A lone histidine sits among the arginines, glutamines and hydrophobic side chains of a helical site on the target, a bacterial YlbF family regulator. The binder is a 119-residue nanobody, numbered sequentially along its chain, as is the target. Every structure and binding verdict here is computed, not measured.

Target: MNTDSVTLSPQLLAATEALAANLHQSEPFVLYRQAHDLLEADAQAQALRRQLSEAQAEVRMRQARGEVTQGDMDHLRTLHRVVQANRVILDYARTQQFAVDYLREVNREISELLGVDFASLARRPGCC

Starting nanobody: EVQLVESGGGLVQPGGSLRLSCAASGFTVDFDKDSWVRQAPGKGLEWVSYINLDGSTINYADSVKGRFTISRDNSKNTLYLQMNSLRAEDTASYYCAREYLALSWLEVWGQGTLVTVSS

This is the structural model for those sequences.
């Protein structure tokens, strides 16, 4: 079957799959997945996450109307402090950062081998 | 716990300059989308400026273009706002808001720093 899209050779695809498997089994990713699973299973943490998301959305809505008060900002700050004090959320944040740092090291190694900034070249233009 | 602390506010005459800083403390995290937001007495929040992680995207509100400069120093985990040619209408509490790189739903706001521009 002939296609117009870019496809990976079987050898490159296999190498990519091996890299992903090794990343998946690495300590940073194991810890991150464990923290993620604990977060998803913790009803209190999920309730706090929803409360923060709703409060942020409400402030944005009031901002569009010019109605945000100092009290609204103090409430957001208090809620954010409560969210950051939650151990399940904090552990998820810490382990996610650890996985991000690990991915940066992988990118540095690949980039050194390729002689180009690998992640930067692969990123879509204008993407956040 | 990650905390943001603004500093550099105060009383200044029209035409003057101030430099606001937003220092992060607590465990080491990266921030991606950083903003300065201000609230004048009796008014709503006004977005002032934005900068992303590597500084490749920077935006300003029309009311401050050419007078304010946002910057960040990732080695110090600090966000800055250089404010020049200050006007009375710049009087406000200035807040930094920084979005956690790895958790985009987790946005941290500082306590704010008051800037008063008065002759």
């Amino acid at each position: 079957m002939n296609t117009d899209s870019v496809t990976l050779s079987p050898q490159l695809l296999a190498a990519t799959e091996a890299l992903a498997a090794n990343l998946h089994q690495s300590e940073p990713f194991v810890l991150y997945r464990q923290a993620h699973d604990l977060l998803e299973a913790d009803a209190q943490a999920q309730a706090l996450r929803r409360q923060l998301s709703e409060a942020q959305a409400e402030v944005r809505m009031r901002q569009a109307r010019g109605e945000v008060t100092q009290g609204d900002m103090d409430h957001l700050r208090t809620l954010h402090r409560v969210v950051q004090a939650n151990r399940v959320i904090l552990d998820y944040a810490r382990t996610q950062q650890f996985a991000v740092d690990y991915l940066r090291e992988v990118n540095r190694e690949i980039s050194e081998l390729l002689g180009v900034d690998f992640a930067s070249l692969a990123r879509r233009p204008g993407c956040c | 716990e990650v905390q943001l602390v603004e500093s550099g506010g105060g009383l200044v005459q029209p035409g003057g300059s101030l430099r606001l800083s937003c220092a992060a403390s607590g465990f080491t995290v990266d921030f991606d989308k950083d903003s300065w937001v201000r609230q004048a007495p009796g008014k709503g929040l006004e977005w002032v400026s934005y900068i992303n992680l590597d500084g490749s995207t920077i935006n300003y509100a029309d009311s401050v273009k050419g007078r304010f400069t946002i910057s960040r120093d990732n080695s110090k985990n600090t966000l800055y706002l250089q404010m020049n040619s200050l006007r009375a209408e710049d009087t406000a509490s200035y807040y930094c808001a920084r979005e956690y790189l790895a958790l985009s739903w987790l946005e941290v706001w500082g306590q704010g720093t008051l800037v008063t521009v008065s002759s």

Given V29Y in CDR1, the model expects improved binding. The starting nanobody cannot be placed reliably, whereas the mutant docks with its tyrosine against target A93, R94 and Q97. The larger side chain plausibly gives the loop a foothold on this helix. This mutant becomes the current lead.

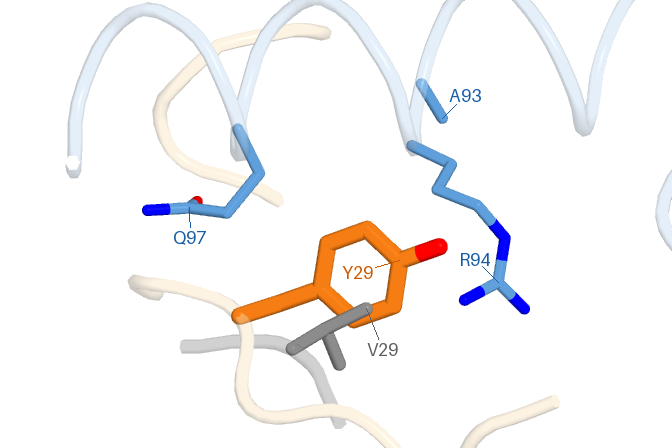
V29Y beside target A93, R94 and Q97, with the old side chain gray, the new one orange and target residues blue. In every panel, a dashed line is a polar contact in that particular model; a bond that most other predictions lack is treated as absent in the text.

If the binder takes on D30T in CDR1, its predicted engagement is impaired. The aspartate hydrogen-bonds to target Q97 and forms a salt bridge with target R104, despite the nearby negative charge of target D101. With threonine no dependable pose remains, suggesting that the charge pair helps position the loop.

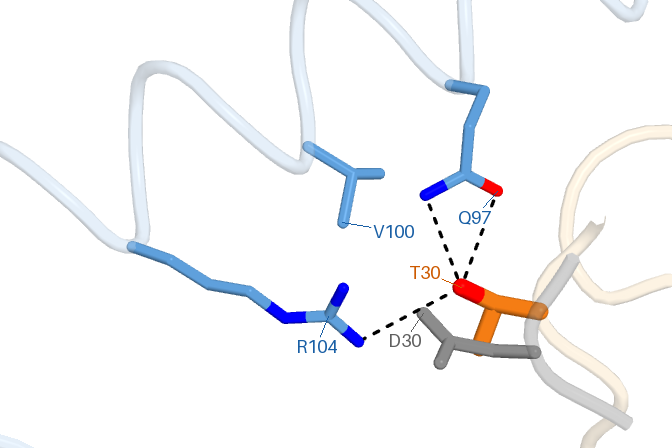
D30T with target Q97, V100 and R104.

With W105H in CDR3, predicted binding falls. The tryptophan rests against target R49 and I89 and makes a backbone hydrogen bond to target Q56. The smaller, more polar histidine leaves the docking uncertain, so this lead may rely on the broad indole surface, which is kept.

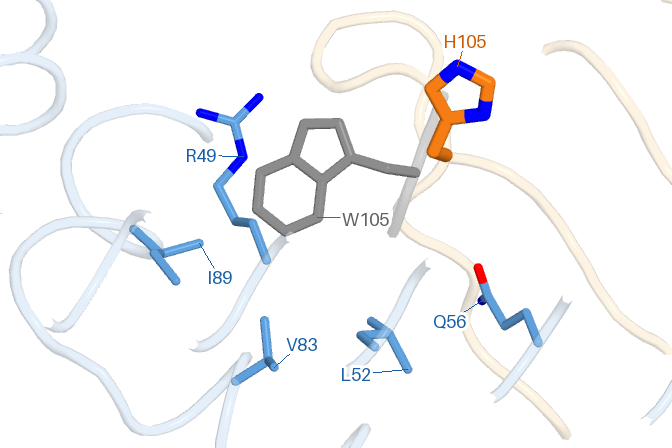
W105H among target R49, L52, Q56, V83 and I89.

With D30I, the model suggests the binder may well hold the target far less avidly. An isoleucine side chain can neither hydrogen-bond to target Q97 nor pair with target R104, and no convincing pose emerges. This spot appears to call for polar chemistry.

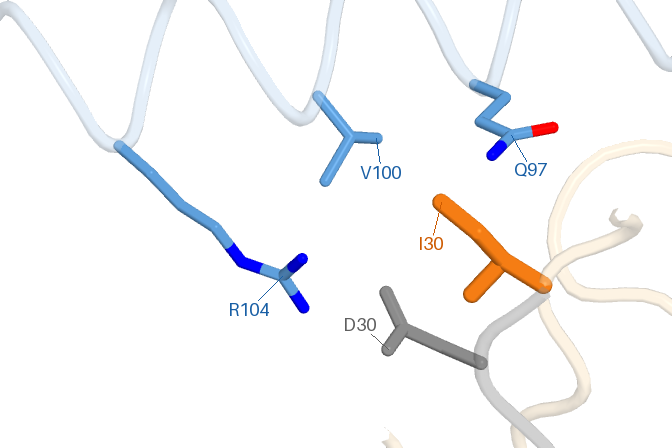
D30I with target Q97, V100 and R104.

As I read the prediction, Y29F is a non-event for binding. The pose shifts, and the ring keeps target A93 and R94 while trading Q97 for L90. Binder F27 also leaves target Q97, and binder V2 gains a backbone hydrogen bond to target Q84. The hydroxyl seems dispensable, but the current lead retains tyrosine.

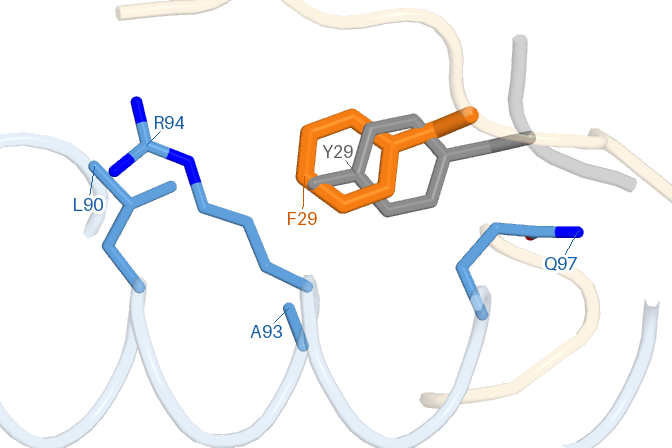
Y29F beside target L90, A93, R94 and Q97.

Given A102Y in CDR3, the model expects greatly improved binding. Alanine touches only target Q96. Tyrosine lies against target Q96 and V100, with a backbone hydrogen bond to the former and a further hydrogen bond to target R104. A long aromatic side chain with a polar tip probably suits this mix of nonpolar and charged neighbors. Elsewhere, binder F27 reaches target F98, and binder W105 loses its bond to target Q56. The current lead is now V29Y/A102Y.

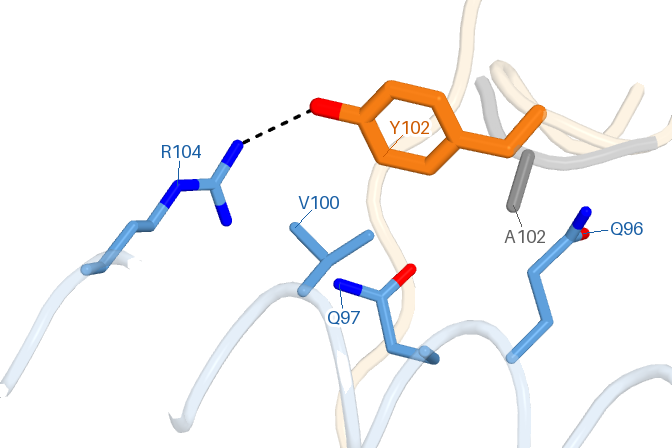
A102Y with target Q96, Q97, V100 and R104.

If this new lead takes on D30T, its modelled engagement is severely impaired. The substitution again removes the charge that pairs with target R104, and again the binder has no trustworthy placement. Binder Y102 evidently cannot compensate.

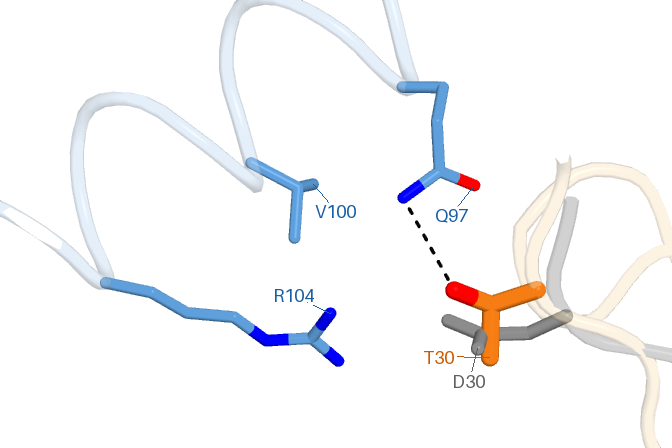
D30T near target Q97, V100 and R104.

With V108F in CDR3, computed binding rises. Valine only grazes target H80 and Q84, while phenylalanine settles against target Q84 and L90, probably filling space that valine cannot. Binder Y100 also gains hydrogen bonds to target Q96 and the backbone of target A93. In exchange, binder Y102 loses its backbone bond and binder L106 leaves target V83. V108F joins the current lead.

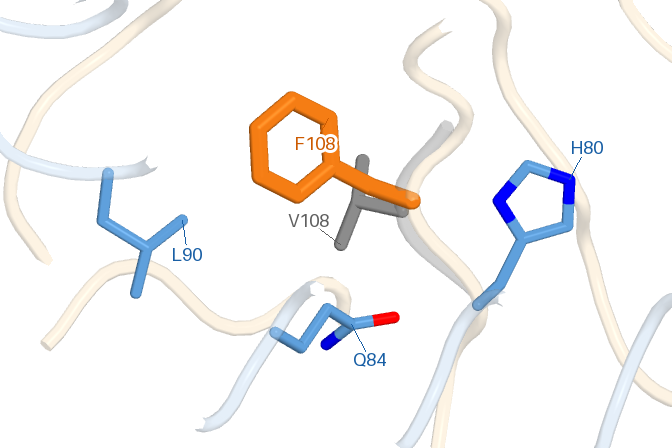
V108F beside target H80, Q84 and L90.

With K33Y in CDR1, the binder is predicted to hold the target much as before. Lysine scarcely reaches target R60, whereas tyrosine leans against it. Framework contacts with target Q63 and D74 appear, but binder F108 and W109 lose theirs with target Q84, so the changes may cancel.

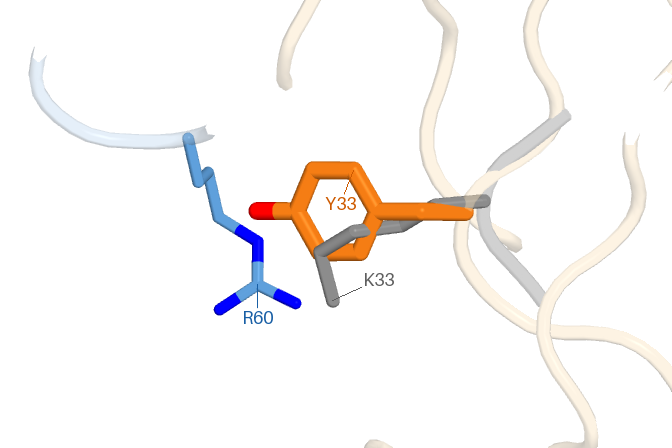
K33Y next to target R60.

To my eye, K33R makes no real difference to predicted binding. Arginine also reaches target R60, at the price of bringing like charges together. Binder E107 gains a salt bridge to that residue, while backbone hydrogen bonds to target Q56 and Q84 disappear. Neither substitution at position 33 is carried forward.

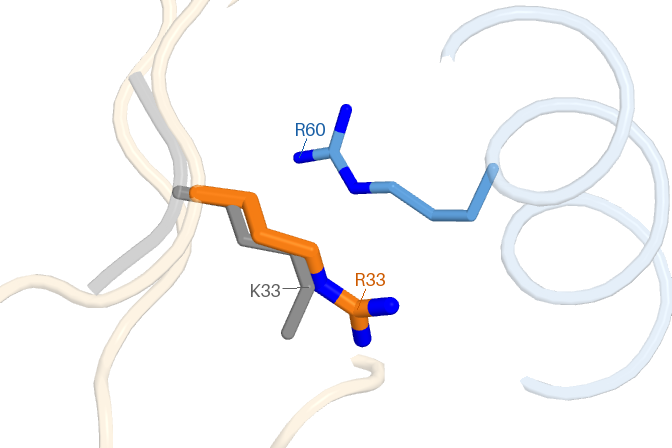
K33R next to target R60.

Given D30T on the current lead, the model expects diminished binding. This time the pose survives and threonine keeps the hydrogen bonds to target Q97. The salt bridge to target R104 is gone, as are the close fit against Q97 and contacts elsewhere with target S53, Q56 and M73. I infer that hydrogen bonding alone cannot replace the negative charge.

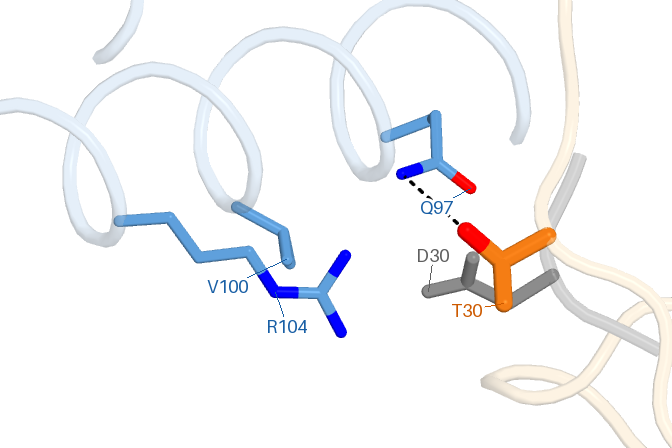
D30T alongside target Q97, V100 and R104.

If the binder takes on L106V/E107V in CDR3, its engagement is predicted to be enhanced. Position 106 withdraws from target I89, now only brushing it and V83. Position 107 gives up its hydrogen bonds to target H80 but still lies against it. Meanwhile binder W109 gains a hydrogen bond to that histidine, binder W105 trades target S53 for V83, and binder G44 gains a backbone bond to target Q70. Smaller side chains may let their neighbors seat better, though neither substitution can be credited alone. Both enter the current lead.

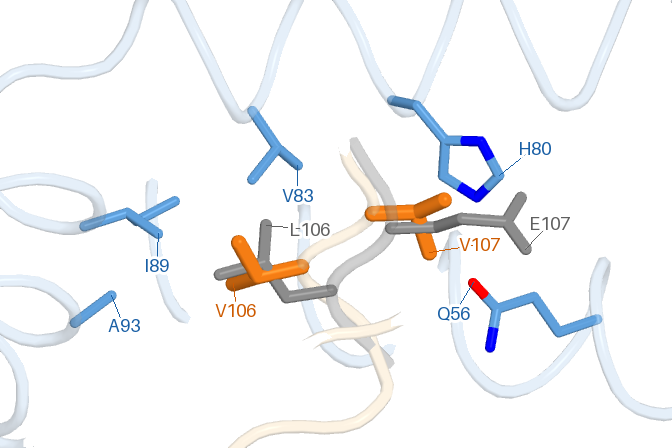
L106V/E107V with target Q56, H80, V83, I89 and A93.

With Y29R in place, predicted binding stays about level. Tyrosine's contacts with target A93, R94 and Q97 vanish, and arginine finds no lasting partner. Binder F27 moves onto target A93 and binder T28 hydrogen-bonds to target Q97, which may cover the loss in this more developed interface.

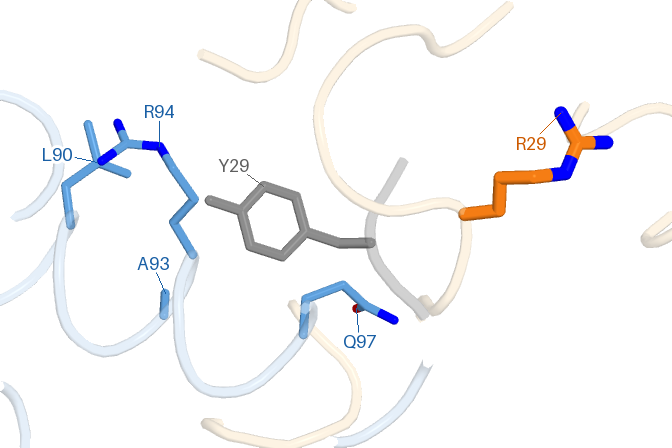
Y29R beside target L90, A93, R94 and Q97.

With W105S, the modelled binder may well hold on about as before. Tryptophan spans target R49, L52, V83 and I89, while serine keeps only R49. A new contact between binder K33 and target R60 hardly explains this tolerance. The earlier cost of histidine may reflect that residue or that earlier lead, more than a need for bulk.

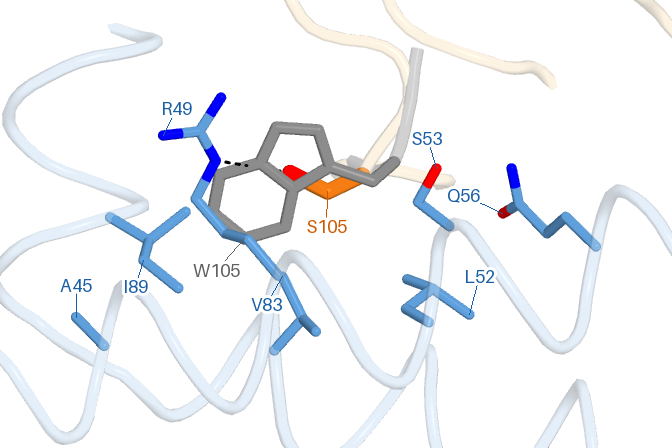
W105S among target R49, L52, S53, V83 and I89.

I read F27M/W105Q as neutral for computed binding. In CDR1, methionine takes over phenylalanine's contacts with target R94 and Q97. Glutamine loses target V83 and I89 but stays against R49 and L52 and hydrogen-bonds to R49 and S53, perhaps an even exchange of nonpolar for polar contact.

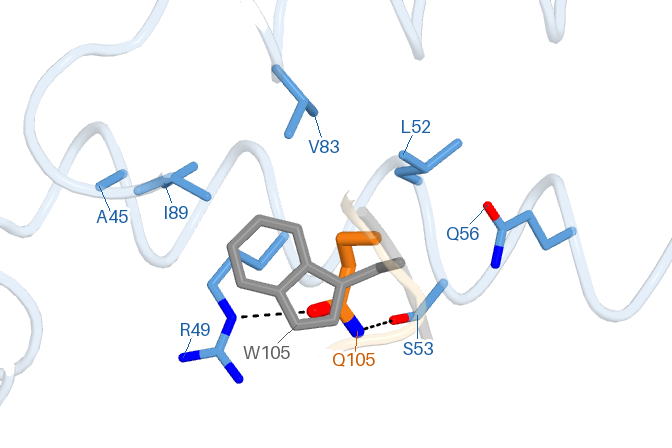
W105Q among target R49, L52, S53, V83 and I89.

Given F27E/Y102F, the model expects essentially unaltered binding. Glutamate keeps target R94 and loses Q97. Phenylalanine cannot hydrogen-bond to target R104 but still covers target Q96 and V100. This suggests that the ring matters more than the hydroxyl at position 102, although the paired substitution clouds the comparison.

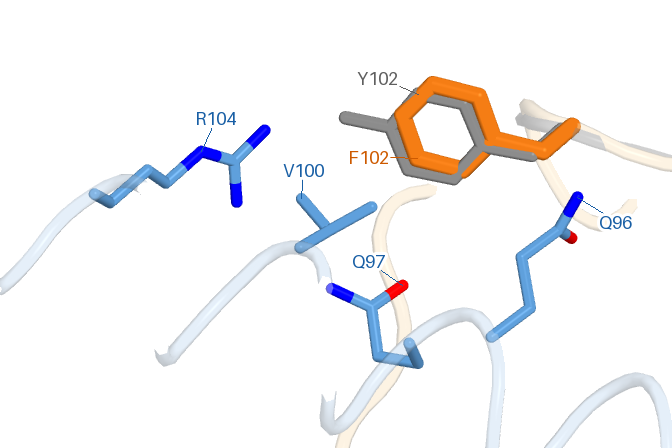
Y102F with target Q96, Q97, V100 and R104.

If the binder takes on Y100V/S104G in CDR3, its predicted engagement is largely preserved. Valine gives up all of tyrosine's contacts with target A93, Q96 and Q97, while glycine keeps serine's backbone hydrogen bond to target Q56. Binder L101 gains a backbone bond to target Q96, but binder Y102 loses target Q96 and R104. The contacts do not explain why so much loss costs so little.

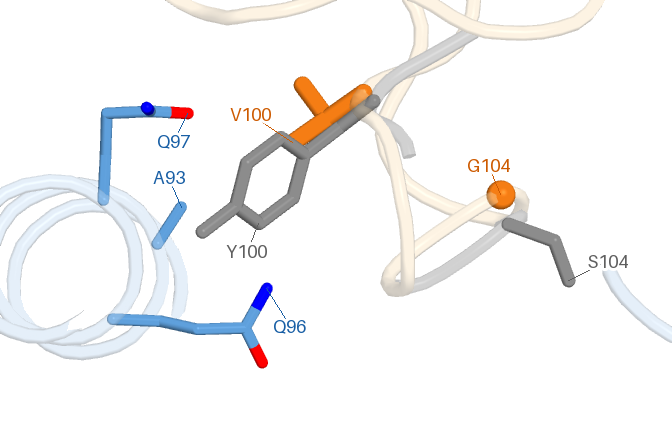
Y100V/S104G with target A93, Q96 and Q97.

With S104K in place, modelled binding holds roughly steady. Lysine makes the same backbone hydrogen bond to target Q56 as serine and glycine, which probably explains why the side chain matters so little.

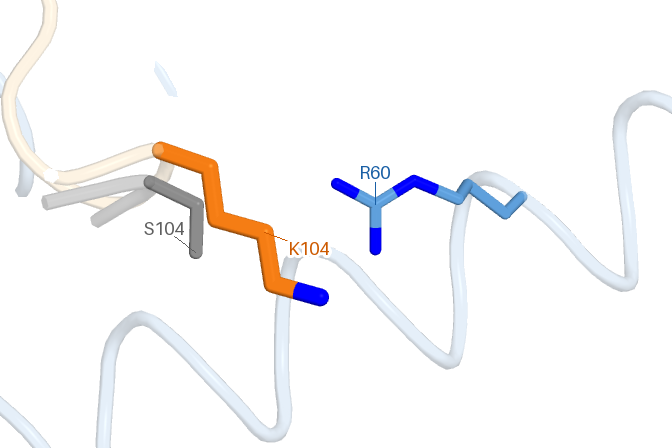
S104K near target R60.

The best design overall is V29Y/A102Y/L106V/E107V/V108F. It has a confidently modelled interface and is predicted to bind far better than the starting nanobody.

Final nanobody: EVQLVESGGGLVQPGGSLRLSCAASGFTYDFDKDSWVRQAPGKGLEWVSYINLDGSTINYADSVKGRFTISRDNSKNTLYLQMNSLRAEDTASYYCAREYLYLSWVVFWGQGTLVTVSS

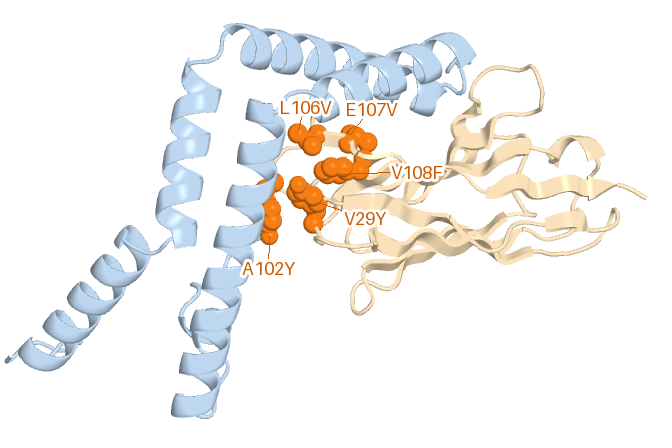
The whole final complex, with the target pale blue, the binder pale orange and side chains that differ from the start as orange spheres.

Against this target, the predictions favor an aspartate at binder position 30, bridging target Q97 and R104, and aromatic rings along the helical surface. The ring at binder 102, over target Q96 and V100, brings the largest predicted gain, and phenylalanine at 108 helps against target Q84 and L90. A ring at 29 helps establish a pose, though it later becomes replaceable. Valines at 106 and 107 are favored as a pair near target H80. The binder's framework residues V37, L45, W47 and W109 cover the area around target M73 and R77, but their importance is untested.

Binder positions 27, 33, 100 and 104 tolerate the substitutions tried without predicted benefit, and 105 accepts serine or glutamine once the rest of the interface is in place. The predictions argue against histidine at 105 in a sparse interface, against small side chains at 102 and 108, and most consistently against replacing the charge at 30 with a neutral residue.